Tuning a minibinder against endoribonuclease YbeY

The starting design is a helical minibinder of 92 residues that sits against the strands and neighbouring helices of YbeY, a bacterial endoribonuclease.

Target sequence: MRVLIRNQQRRPVDRQWLRRIARRAIEVERGARGAELSVLLTGDDMIRDLNRRYRGADAATDVLAFPQEEGEGASAESLPQAGEMLLGDVVISVEAAARQAAEQGHSLDRELGLLLVHGILHLLGWDDSTPRQRRRMMERGREVVDSL

Starting binder sequence: MPNLRNPTKGLGPEPTWEEIFEAYGRALAELIPPELLAKYNAFADDVLANLGRMSQREIQRRGYALAREVEENPEASDMIAEMLFKLRISRR

Modelled complex:
């Protein structure tokens, strides 16, 4: 299992803890083997640009998920080689996370962990189109973060 | 000096794949030895020579394999994954 994390913005982030969170989320949902994930920590400007250009949405943007097969045909050839599964990419605005952490009264690290789990659940096929689905995903996120 | 934090800074919202590879190549040259950089450059050349024929899945698979070869430098390994993401969201 590999979790690759880039921090493009200036605020310090505990990337090792985020790797542990991502590993835990993937293990709970599908087991530990054969998964690779990329995480990009950026700011509001970049994530808003990505949201507009690739999702066509005006919704508040704190986390985006880009499944590996989204840009190519979904066929057997899209599966990872040698048992590795490329899940895709999670993009998080650290600026948005910082504001949300302040509003919720918890640490930036906790908020980043919750957003990261949310993005991973989307890569794994979870849907939050309804209030009930969103609540279920948020509950699952808290369970993963709290288990560490 | 290359921007190690954000290698494509200043290239605008839609850099070409050649521009992406060049920017990350300059940044990686600061982080990995010449023999590993040569593998990166060979990968980049092969992808650029095969536009339209090499699938995104194959590009990603080969790119993640390269990230494993440089994993003793976590910054370089993470940077390759970032570059591969930019190739996925950019038009060829």
């Amino acid at each position: 299992m590999r979790v690759l994390i880039r921090n493009q913005q200036r605020r310090p982030v505990d990337r090792q803890w985020l790797r542990r969170i991502a590993r835990r989320a993937i293990e709970v949902e599908r087991g530990a083997r054969g998964a690779e994930l990329s995480v990009l920590l950026t700011g509001d400007d970049m994530i808003r640009d990505l949201n507009r250009r690739y999702r066509g949405a005006d919704a508040a943007t704190d986390v985006l998920a880009f499944p590996q097969e989204e840009g190519e045909g979904a066929s057997a050839e899209s599966l990872p080689q040698a048992g590795e599964m490329l899940l895709g990419d999670v993009v998080i605005s650290v600026e948005a996370a910082a504001r949300q952490a302040a509003e919720q009264g918890h640490s930036l690290d906790r908020e980043l962990g919750l957003l990261l789990v949310h993005g991973i659940l989307h890569l794994l096929g979870w849907d939050d189109s309804t209030p009930r689905q969103r609540r279920r995903m948020m509950e699952r996120g808290r369970e993963v973060v709290d288990s560490l | 000096m290359p921007n190690l934090r954000n290698p494509t800074k200043g290239l605008g919202p839609e850099p070409t794949w050649e521009e992406i590879f060049e920017a990350y190549g300059r940044a990686l040259a600061e982080l990995i030895p010449p023999e590993l950089l040569a593998k990166y450059n060979a990968f980049a050349d092969d992808v650029l020579a095969n536009l339209g024929r090499m699938s995104q899945r194959e590009i990603q698979r080969r790119g993640y394999a390269l990230a494993r070869e440089v994993e003793e430098n976590p910054e370089a390994s993470d940077m390759i994954a970032e570059m591969l993401f930019k190739l996925r969201i950019s038009r060829r």

The binder's fourth helix supplies much of the interface, running from the target's Arg15 and Arg19, across its strands, to its Tyr54. The third helix lies alongside, and a loop near the binder's N-terminus follows the target's Arg6, Gln8 and Gln9.

All structures and binding effects here are computed rather than measured, with a model scoring each interface. Each trial makes substitutions in the best design so far, called the template, and is compared with it.

Trial 1 changes Asn6 to Gln and Phe85 to Asn. Asn6 hydrogen-bonds to the target's Gln8, while Phe85, on the fourth helix, nestles among the target's Leu40, Leu50, Phe66, Asp89 and Val91. The pair is predicted to weaken binding greatly. No reliable bound structure emerges, but a small polar amide is probably a poor match for that mostly hydrophobic patch.

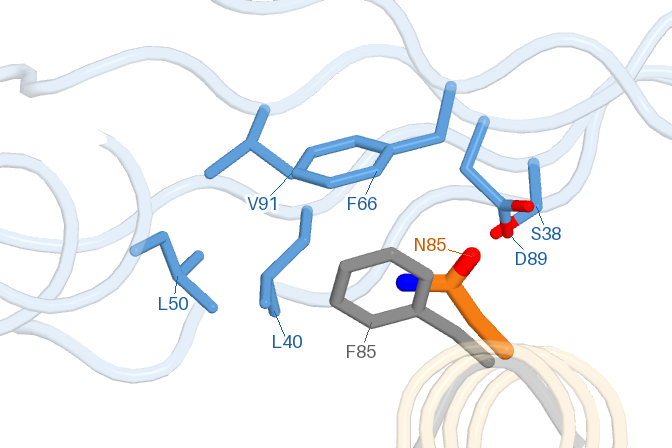
Phe85 to Asn, overlaid on the template's pose, with the old side chain gray, the new one orange, and target residues including Leu40, Leu50 and Phe66 blue. Dashes in these pictures mark polar contacts in a single prediction; the discussion ignores those that don't recur across predictions.

Trial 2 combines Arg57 to Tyr, at a third-helix position with no lasting target contact, and Met79 to Leu, where methionine rests against the target's Arg6. The modelled interaction gets much weaker, and the binder's placement becomes uncertain. Branched leucine may fit against Arg6 less well than flexible methionine, though either substitution could be responsible.

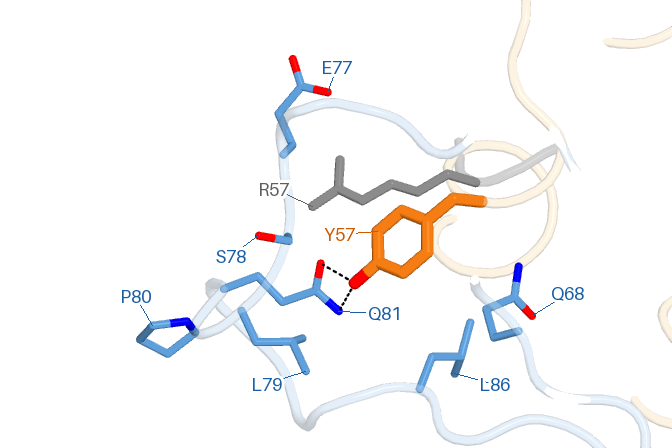
Arg57 to Tyr, shown with target residues including Gln68, Leu79 and Pro80.

In trial 3, the substitutions are Arg5 to Ser and Glu82 to Phe. Loop residue Arg5 lies along the target's Gln8 and Gln9, with its backbone hydrogen-bonded to Arg6. Glu82, on the fourth helix, forms a salt bridge with that same Arg6, hydrogen-bonds to Gln8 and touches Leu40. This variant is far inferior by the score and cannot be placed with confidence. Both changes may disturb the polar network around the target's Arg6 and Gln8.

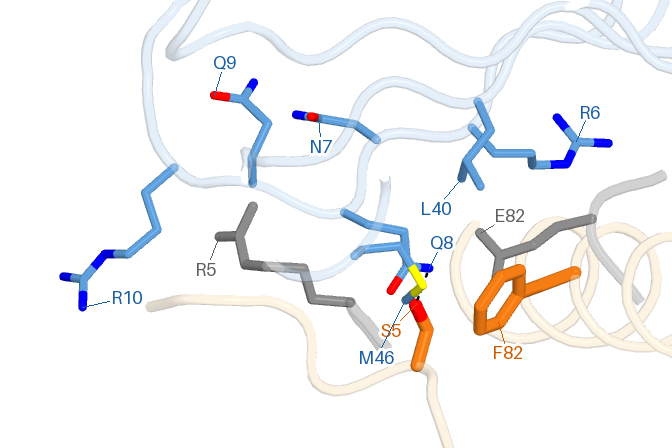
Glu82 to Phe and Arg5 to Ser, with the target's Arg6, Gln8, Gln9 and Leu40.

Trial 4 changes Glu82 to Leu, beside the target's Arg6 and Gln8, and Arg57 to Lys, which alters a residue with no steady partner. The result is expected to be a much weaker binder. Its contacts cannot be trusted, but since lysine keeps the charge at position 57, the missing carboxylate is the likelier cause.

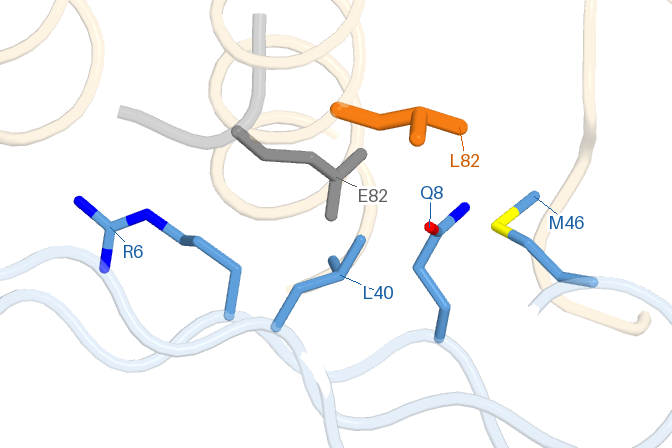
Glu82 to Leu, with the target's Arg6, Gln8, Leu40 and Met46.

Trial 5 alters loop residues, Ser55 to Asn and Glu71 to Arg. Ser55 makes no consistent contact, whereas Glu71 pairs with the target's Arg2. Predicted binding weakens sharply, leaving no dependable arrangement to inspect. Reversing the charge at position 71 would plausibly turn attraction into repulsion.

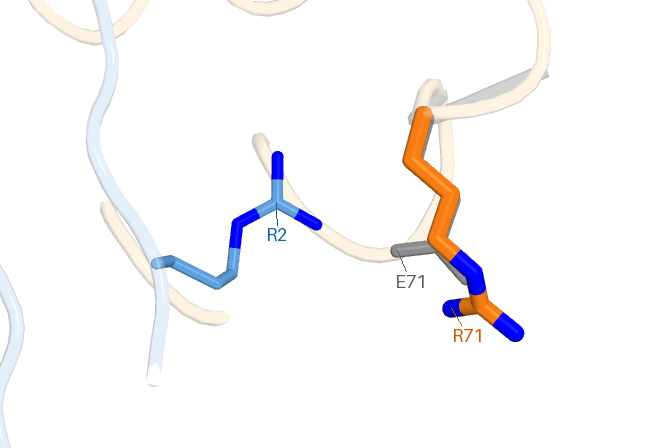
Glu71 to Arg, overlaid on the template's pose, with the target's Arg2.

Trial 6 pairs Arg57 to His, at a position without a regular partner, with Phe85 to Leu, in the target patch around Leu40 and Phe66. By the score it is far inferior, and how it would sit is unclear. If position 85 is responsible, hydrophobicity alone is insufficient, and the patch may need the breadth of a phenyl ring.

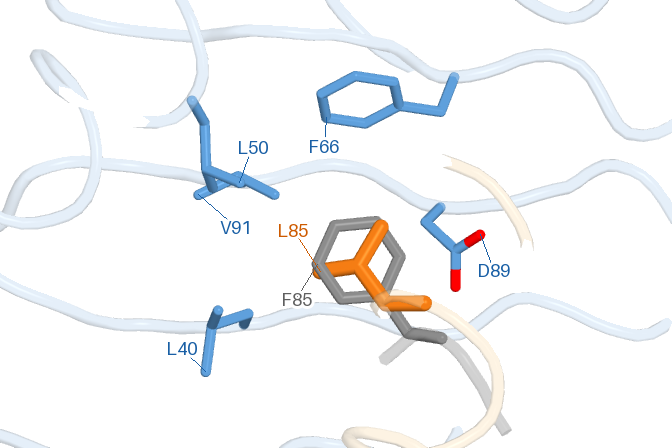
Phe85 to Leu, among the target's Leu40, Leu50, Phe66, Asp89 and Val91.

Trial 7 changes Arg68 to Gln and Met79 to His. From the third helix, Arg68 forms salt bridges with the target's Glu36 and Glu84 and lies against its Arg2 despite their like charges. Met79 touches the target's Arg6. The modelled interaction becomes far weaker, with no convincing docked position. Glutamine would ease any repulsion from Arg2, but giving up the acidic partners may cost more.

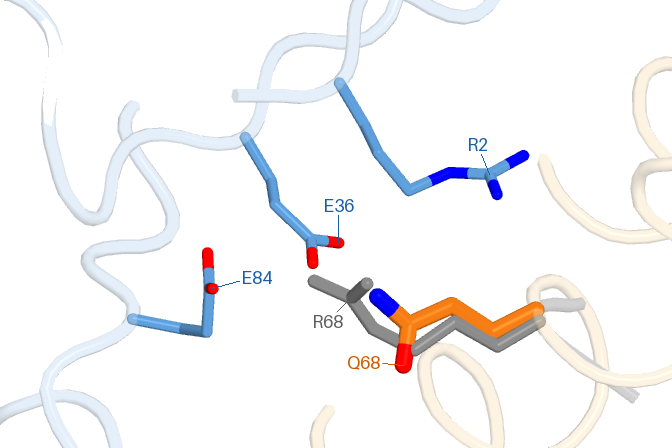
Arg68 to Gln, overlaid on the template's pose, with the target's Arg2, Glu36 and Glu84.

Trial 8 changes Glu75 to Asp and Ser90 to Asn. Glu75, early in the fourth helix, makes salt bridges with the target's Arg6 and Arg15, while loop residue Ser90 only grazes its Tyr54. The pair is predicted to strengthen binding greatly, and this design becomes the template. Asp75 keeps the bridge to Arg15 but loses Arg6, and Asn90 remains marginal. The shorter acid may hold its charge in place with less flexibility, but the contacts do not explain the gain or show which substitution supplies it.

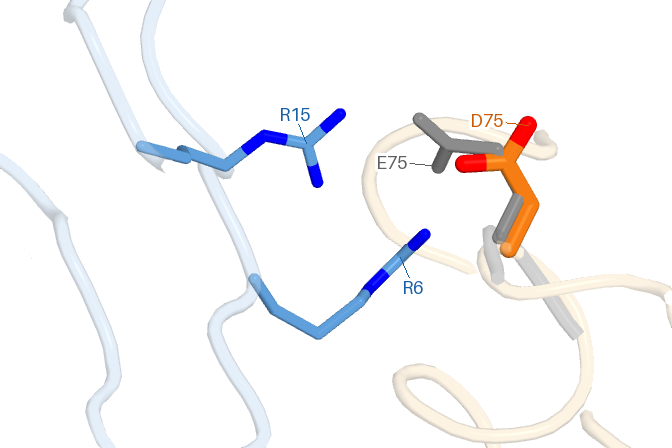
Glu75 to Asp, with the target's Arg6 and Arg15.

Trial 9 introduces Ser55 to His and Ile89 to Tyr. Ser55 has no stable partner. Ile89, at the end of the fourth helix, presses against the target's Tyr54 and Phe66 and makes a backbone hydrogen bond to Tyr54. The variant is expected to bind far more weakly, and its position is unresolved. A tyrosine ring may be too bulky beside those aromatic residues.

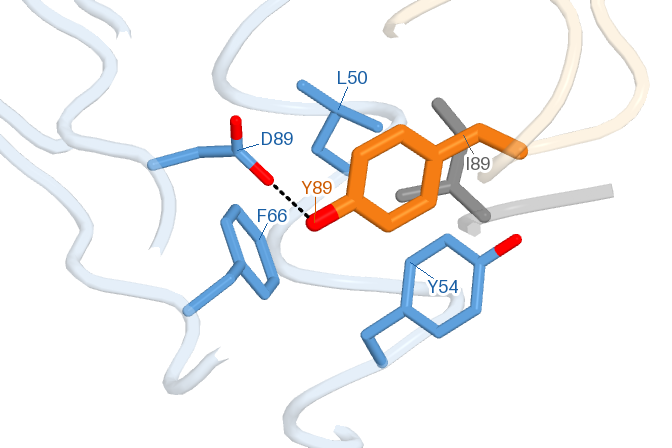
Ile89 to Tyr, with the target's Leu50, Tyr54, Phe66 and Asp89.

Trial 10 makes the substitutions Pro7 to Val and Glu82 to Ala. Pro7 just brushes the target's Arg6, which Glu82 engages along with Gln8 and Leu40. Modelled binding is much weaker, with no trustworthy complex. Alanine has neither the reach nor the charge of glutamate, and removing proline might also loosen the binder's loop.

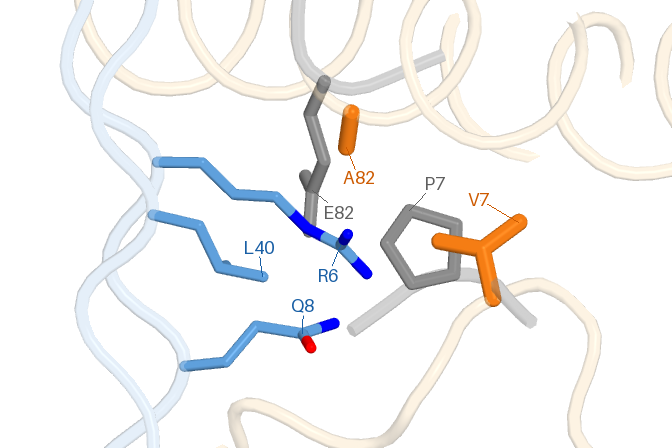
Glu82 to Ala and Pro7 to Val, with the target's Arg6, Gln8 and Leu40.

Trial 11 changes Pro13 to Glu and Ser77 to Lys. The loop backbone at Pro13 hydrogen-bonds to the target's Arg53, and Ser77, on the fourth helix, to its Arg2. This design is far inferior by the score. Those bonds disappear, leaving Glu13 near the target's Asp49 and Lys77 against its Leu4. Lost bonds and repulsion between acids probably outweigh new contacts from binder Arg5 to target Arg10 and from binder Arg57 to target Glu69.

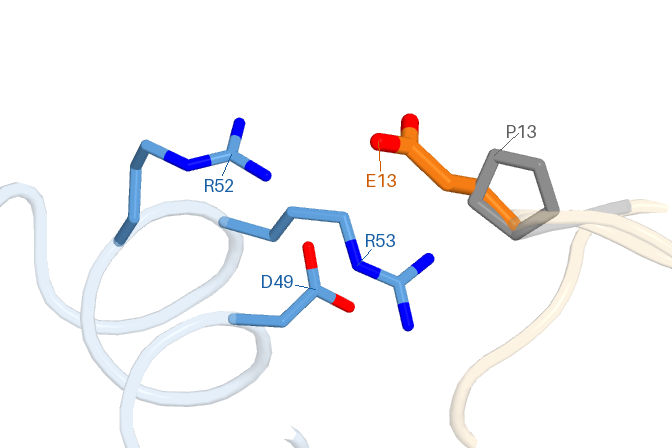
Pro13 to Glu, with the target's Asp49, Arg52 and Arg53.

Trial 12 combines Ser55 to Thr, at a loop position without steady contacts, and Tyr64 to Arg, where the third-helix tyrosine covers the target's Leu4, Glu36 and Leu86. The computed interaction gets much weaker. Thr55 stays unengaged, and Arg64 gains a hydrogen bond to the backbone of target Glu84 but leaves Leu4. The binder's Gln60 and Arg88 also stop resting against target Gln68. The aromatic ring may help seat the binder.

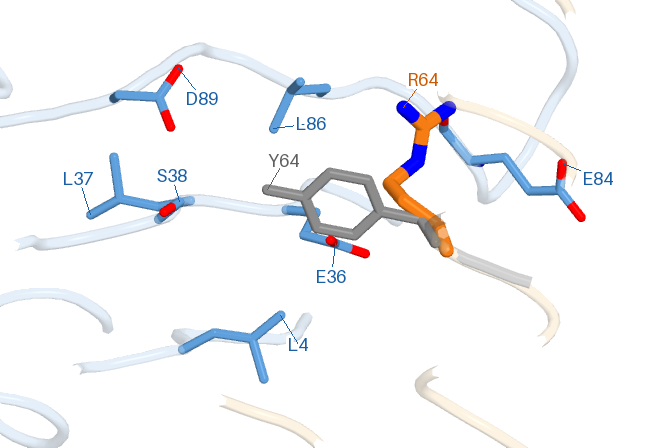
Tyr64 to Arg, with target residues including Leu4, Glu36, Glu84 and Leu86.

In trial 13, the changes are Gln56 to Ala and Ile89 to Arg. Gln56, on the third helix, skims the target's Gln68, and Ile89 sits against its Tyr54 and Phe66. Together they are predicted to weaken binding severely, and no clear binding mode is found. A long, charged side chain probably suits this hydrophobic corner poorly.

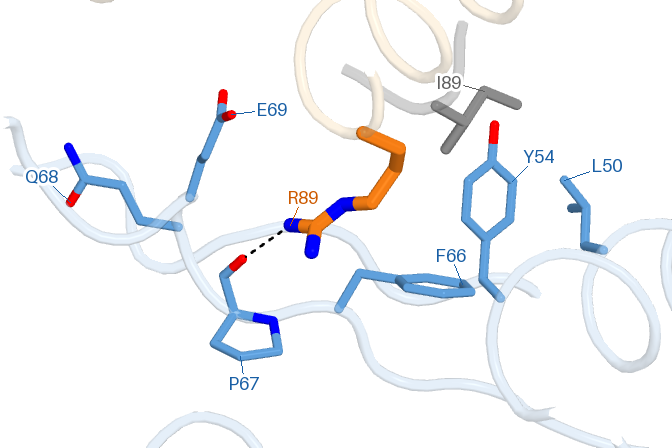
Ile89 to Arg, with target residues including Leu50, Tyr54 and Phe66.

Trial 14 changes Phe85 to Tyr and Arg88 to Leu. Phe85 occupies the hydrophobic patch. One turn along, Arg88 forms a salt bridge with the target's Asp89, hydrogen-bonds to the backbone of its Phe66 and Pro67, and touches Gln68. The variant is expected to be a far weaker binder, with no reliable placement. Leucine cannot reproduce those polar bonds, and tyrosine's hydroxyl may be costly to bury.

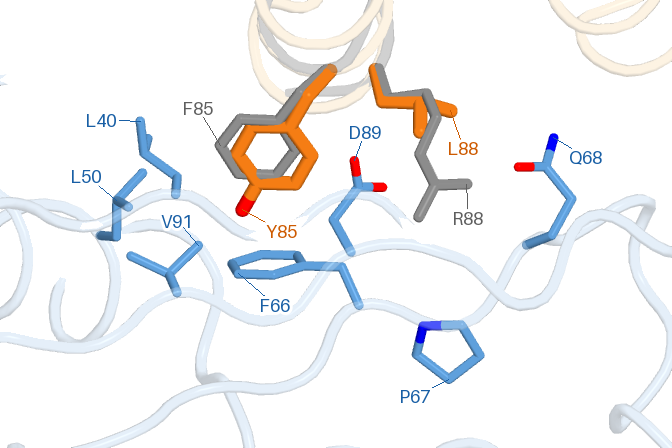
Phe85 to Tyr and Arg88 to Leu, overlaid on the template's pose, with the target's Leu40, Phe66, Pro67 and Asp89.

Trial 15 pairs Arg68 to Tyr with Ala81 to Phe. Arg68 bridges to the target's Glu36 and Glu84, and Ala81, on the fourth helix, touches its Leu4. The modelled interaction weakens greatly. Tyr68 still meets target Arg2 and hydrogen-bonds to Glu36, but the salt bridges are gone. Phe81 touches Leu4, while binder Tyr64 loses that residue and binder Asp78 loses target Ile5. Crowding by the new phenyl ring may compound the loss of charge.

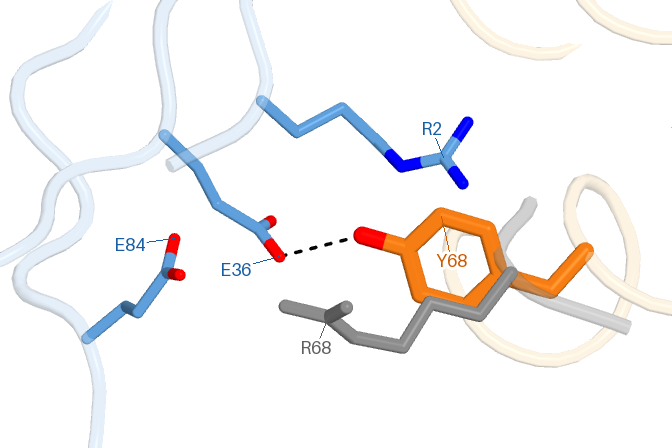
Arg68 to Tyr, with the target's Arg2, Glu36 and Glu84.

Trial 16 changes Glu82 to Gln and Lys86 to Thr. Glu82 pairs with the target's Arg6, and Lys86, a turn further on, scarcely reaches its Gln8 and Met46. The outcome is far inferior by the score. Gln82 still lies against Arg6, Gln8 and Leu40, but the salt bridge becomes a hydrogen bond and the bond to Gln8 goes. Thr86 finds no steady partner, and binder Arg88 slips off target Gln68. Because glutamine nearly preserves the shape, charge looks important here, although losing Lys86 may contribute.

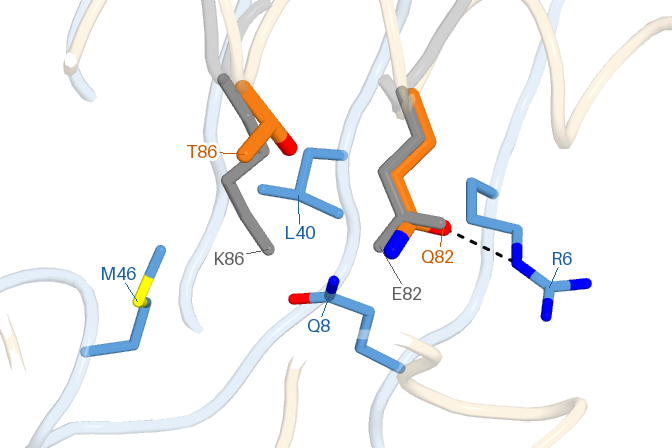
Glu82 to Gln and Lys86 to Thr, with the target's Arg6, Gln8, Leu40 and Met46.

Trial 17 combines Glu14 to Gln and Arg88 to Leu. In this template, loop residue Glu14 makes only slight contact with the target's Arg53, while Arg88 holds its Asp89 and the backbone of Phe66 and Pro67. Binding is predicted to weaken sharply, and the bound geometry is uncertain. Leu88 is shared with trial 14, which suggests, without isolating it, that the arginine's polar bonds matter.

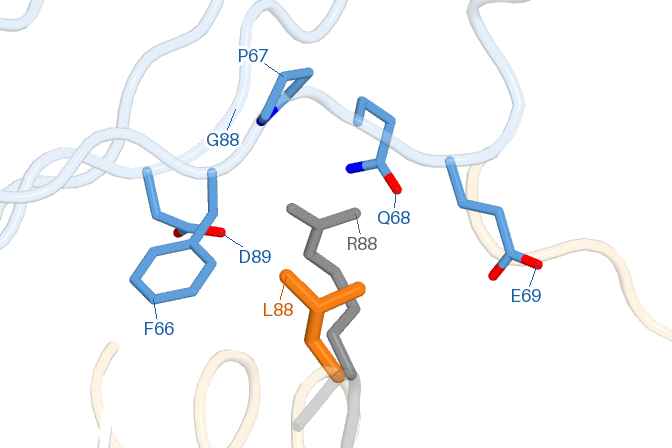
Arg88 to Leu, with target residues including Phe66, Pro67, Gln68 and Asp89.

Trial 18 changes Arg68 to Trp, beside the target's Arg2, Glu36 and Glu84, and Asn90 to Ile, at the fringe of its Tyr54. A much weaker binder is expected, and the model settles on no credible complex. As with glutamine and tyrosine at position 68, a neutral residue facing acidic partners is a likely liability.

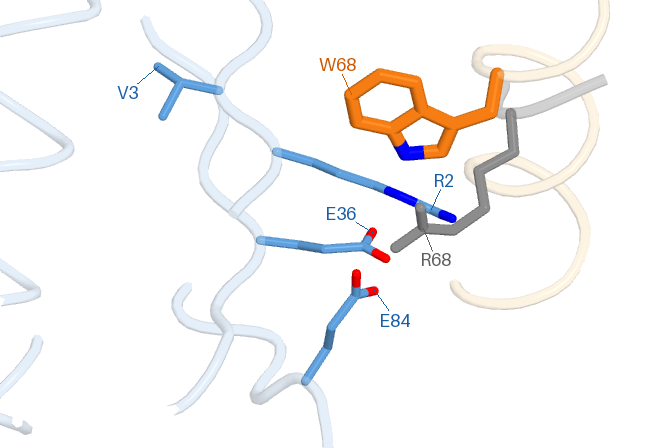
Arg68 to Trp, with the target's Arg2, Val3, Glu36 and Glu84.

Trial 19 changes Pro74 to Glu and Ile89 to Val, at opposite ends of the fourth helix. Pro74 has no lasting contact, and Ile89 rests against the target's Tyr54 and Phe66. The modelled interaction gets stronger, and both substitutions join the template. Glu74 forms a salt bridge with target Arg19. Val89 keeps isoleucine's contacts, adding target Leu50 and a backbone hydrogen bond to target Arg53. The new charge pair may help, as may closer seating of the smaller side chain, but their effects cannot be separated.

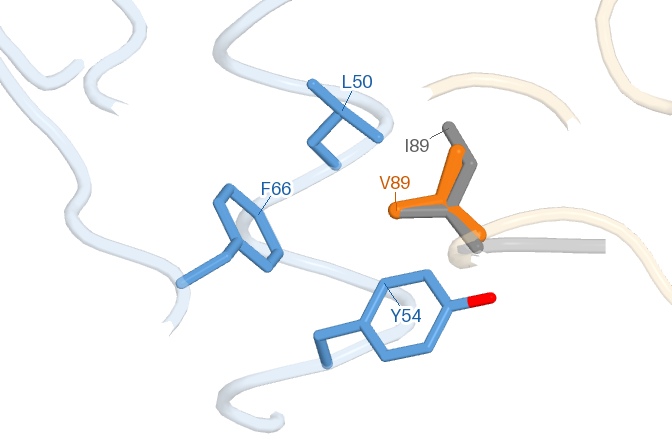
Ile89 to Val, with the target's Leu50, Tyr54 and Phe66.

The best design overall comes from trial 19 and carries Pro74 to Glu, Glu75 to Asp, Ile89 to Val and Ser90 to Asn. It is expected to be a far stronger binder than the starting design, and its interface is modelled with confidence.

Final binder sequence: MPNLRNPTKGLGPEPTWEEIFEAYGRALAELIPPELLAKYNAFADDVLANLGRMSQREIQRRGYALAREVEENEDASDMIAEMLFKLRVNRR

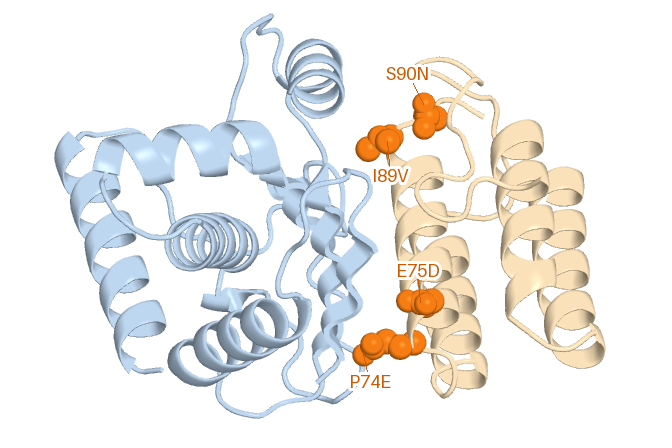
The whole final complex, with the target pale blue, the binder pale orange, and side chains that differ from the start as orange spheres.

The predictions favor a binder that meets YbeY's arginines with acids and its hydrophobic patch with closely fitting nonpolar residues. Since substitutions always come in pairs here, each preference is an inference. On the acidic side, binder Glu71 faces target Arg2, Glu74, Asp75 and Asp78 face target Arg15 and Arg19, and Glu82 faces target Arg6. In the patch, the favored binder residues are phenylalanine at 85 and a compact, branched one such as valine at 89. Arginine is preferred at binder positions 68 and 88, opposite target Glu36 and Asp89, with tyrosine at 64 and a small residue at 81 sharing target Leu4.

The predictions disfavor neutralizing binder positions 68, 82 or 88, reversing the charge at 71, and placing an acid beside target Asp49. They also argue against smaller or more polar residues at binder position 85, and against bulky ones at 81 or 89.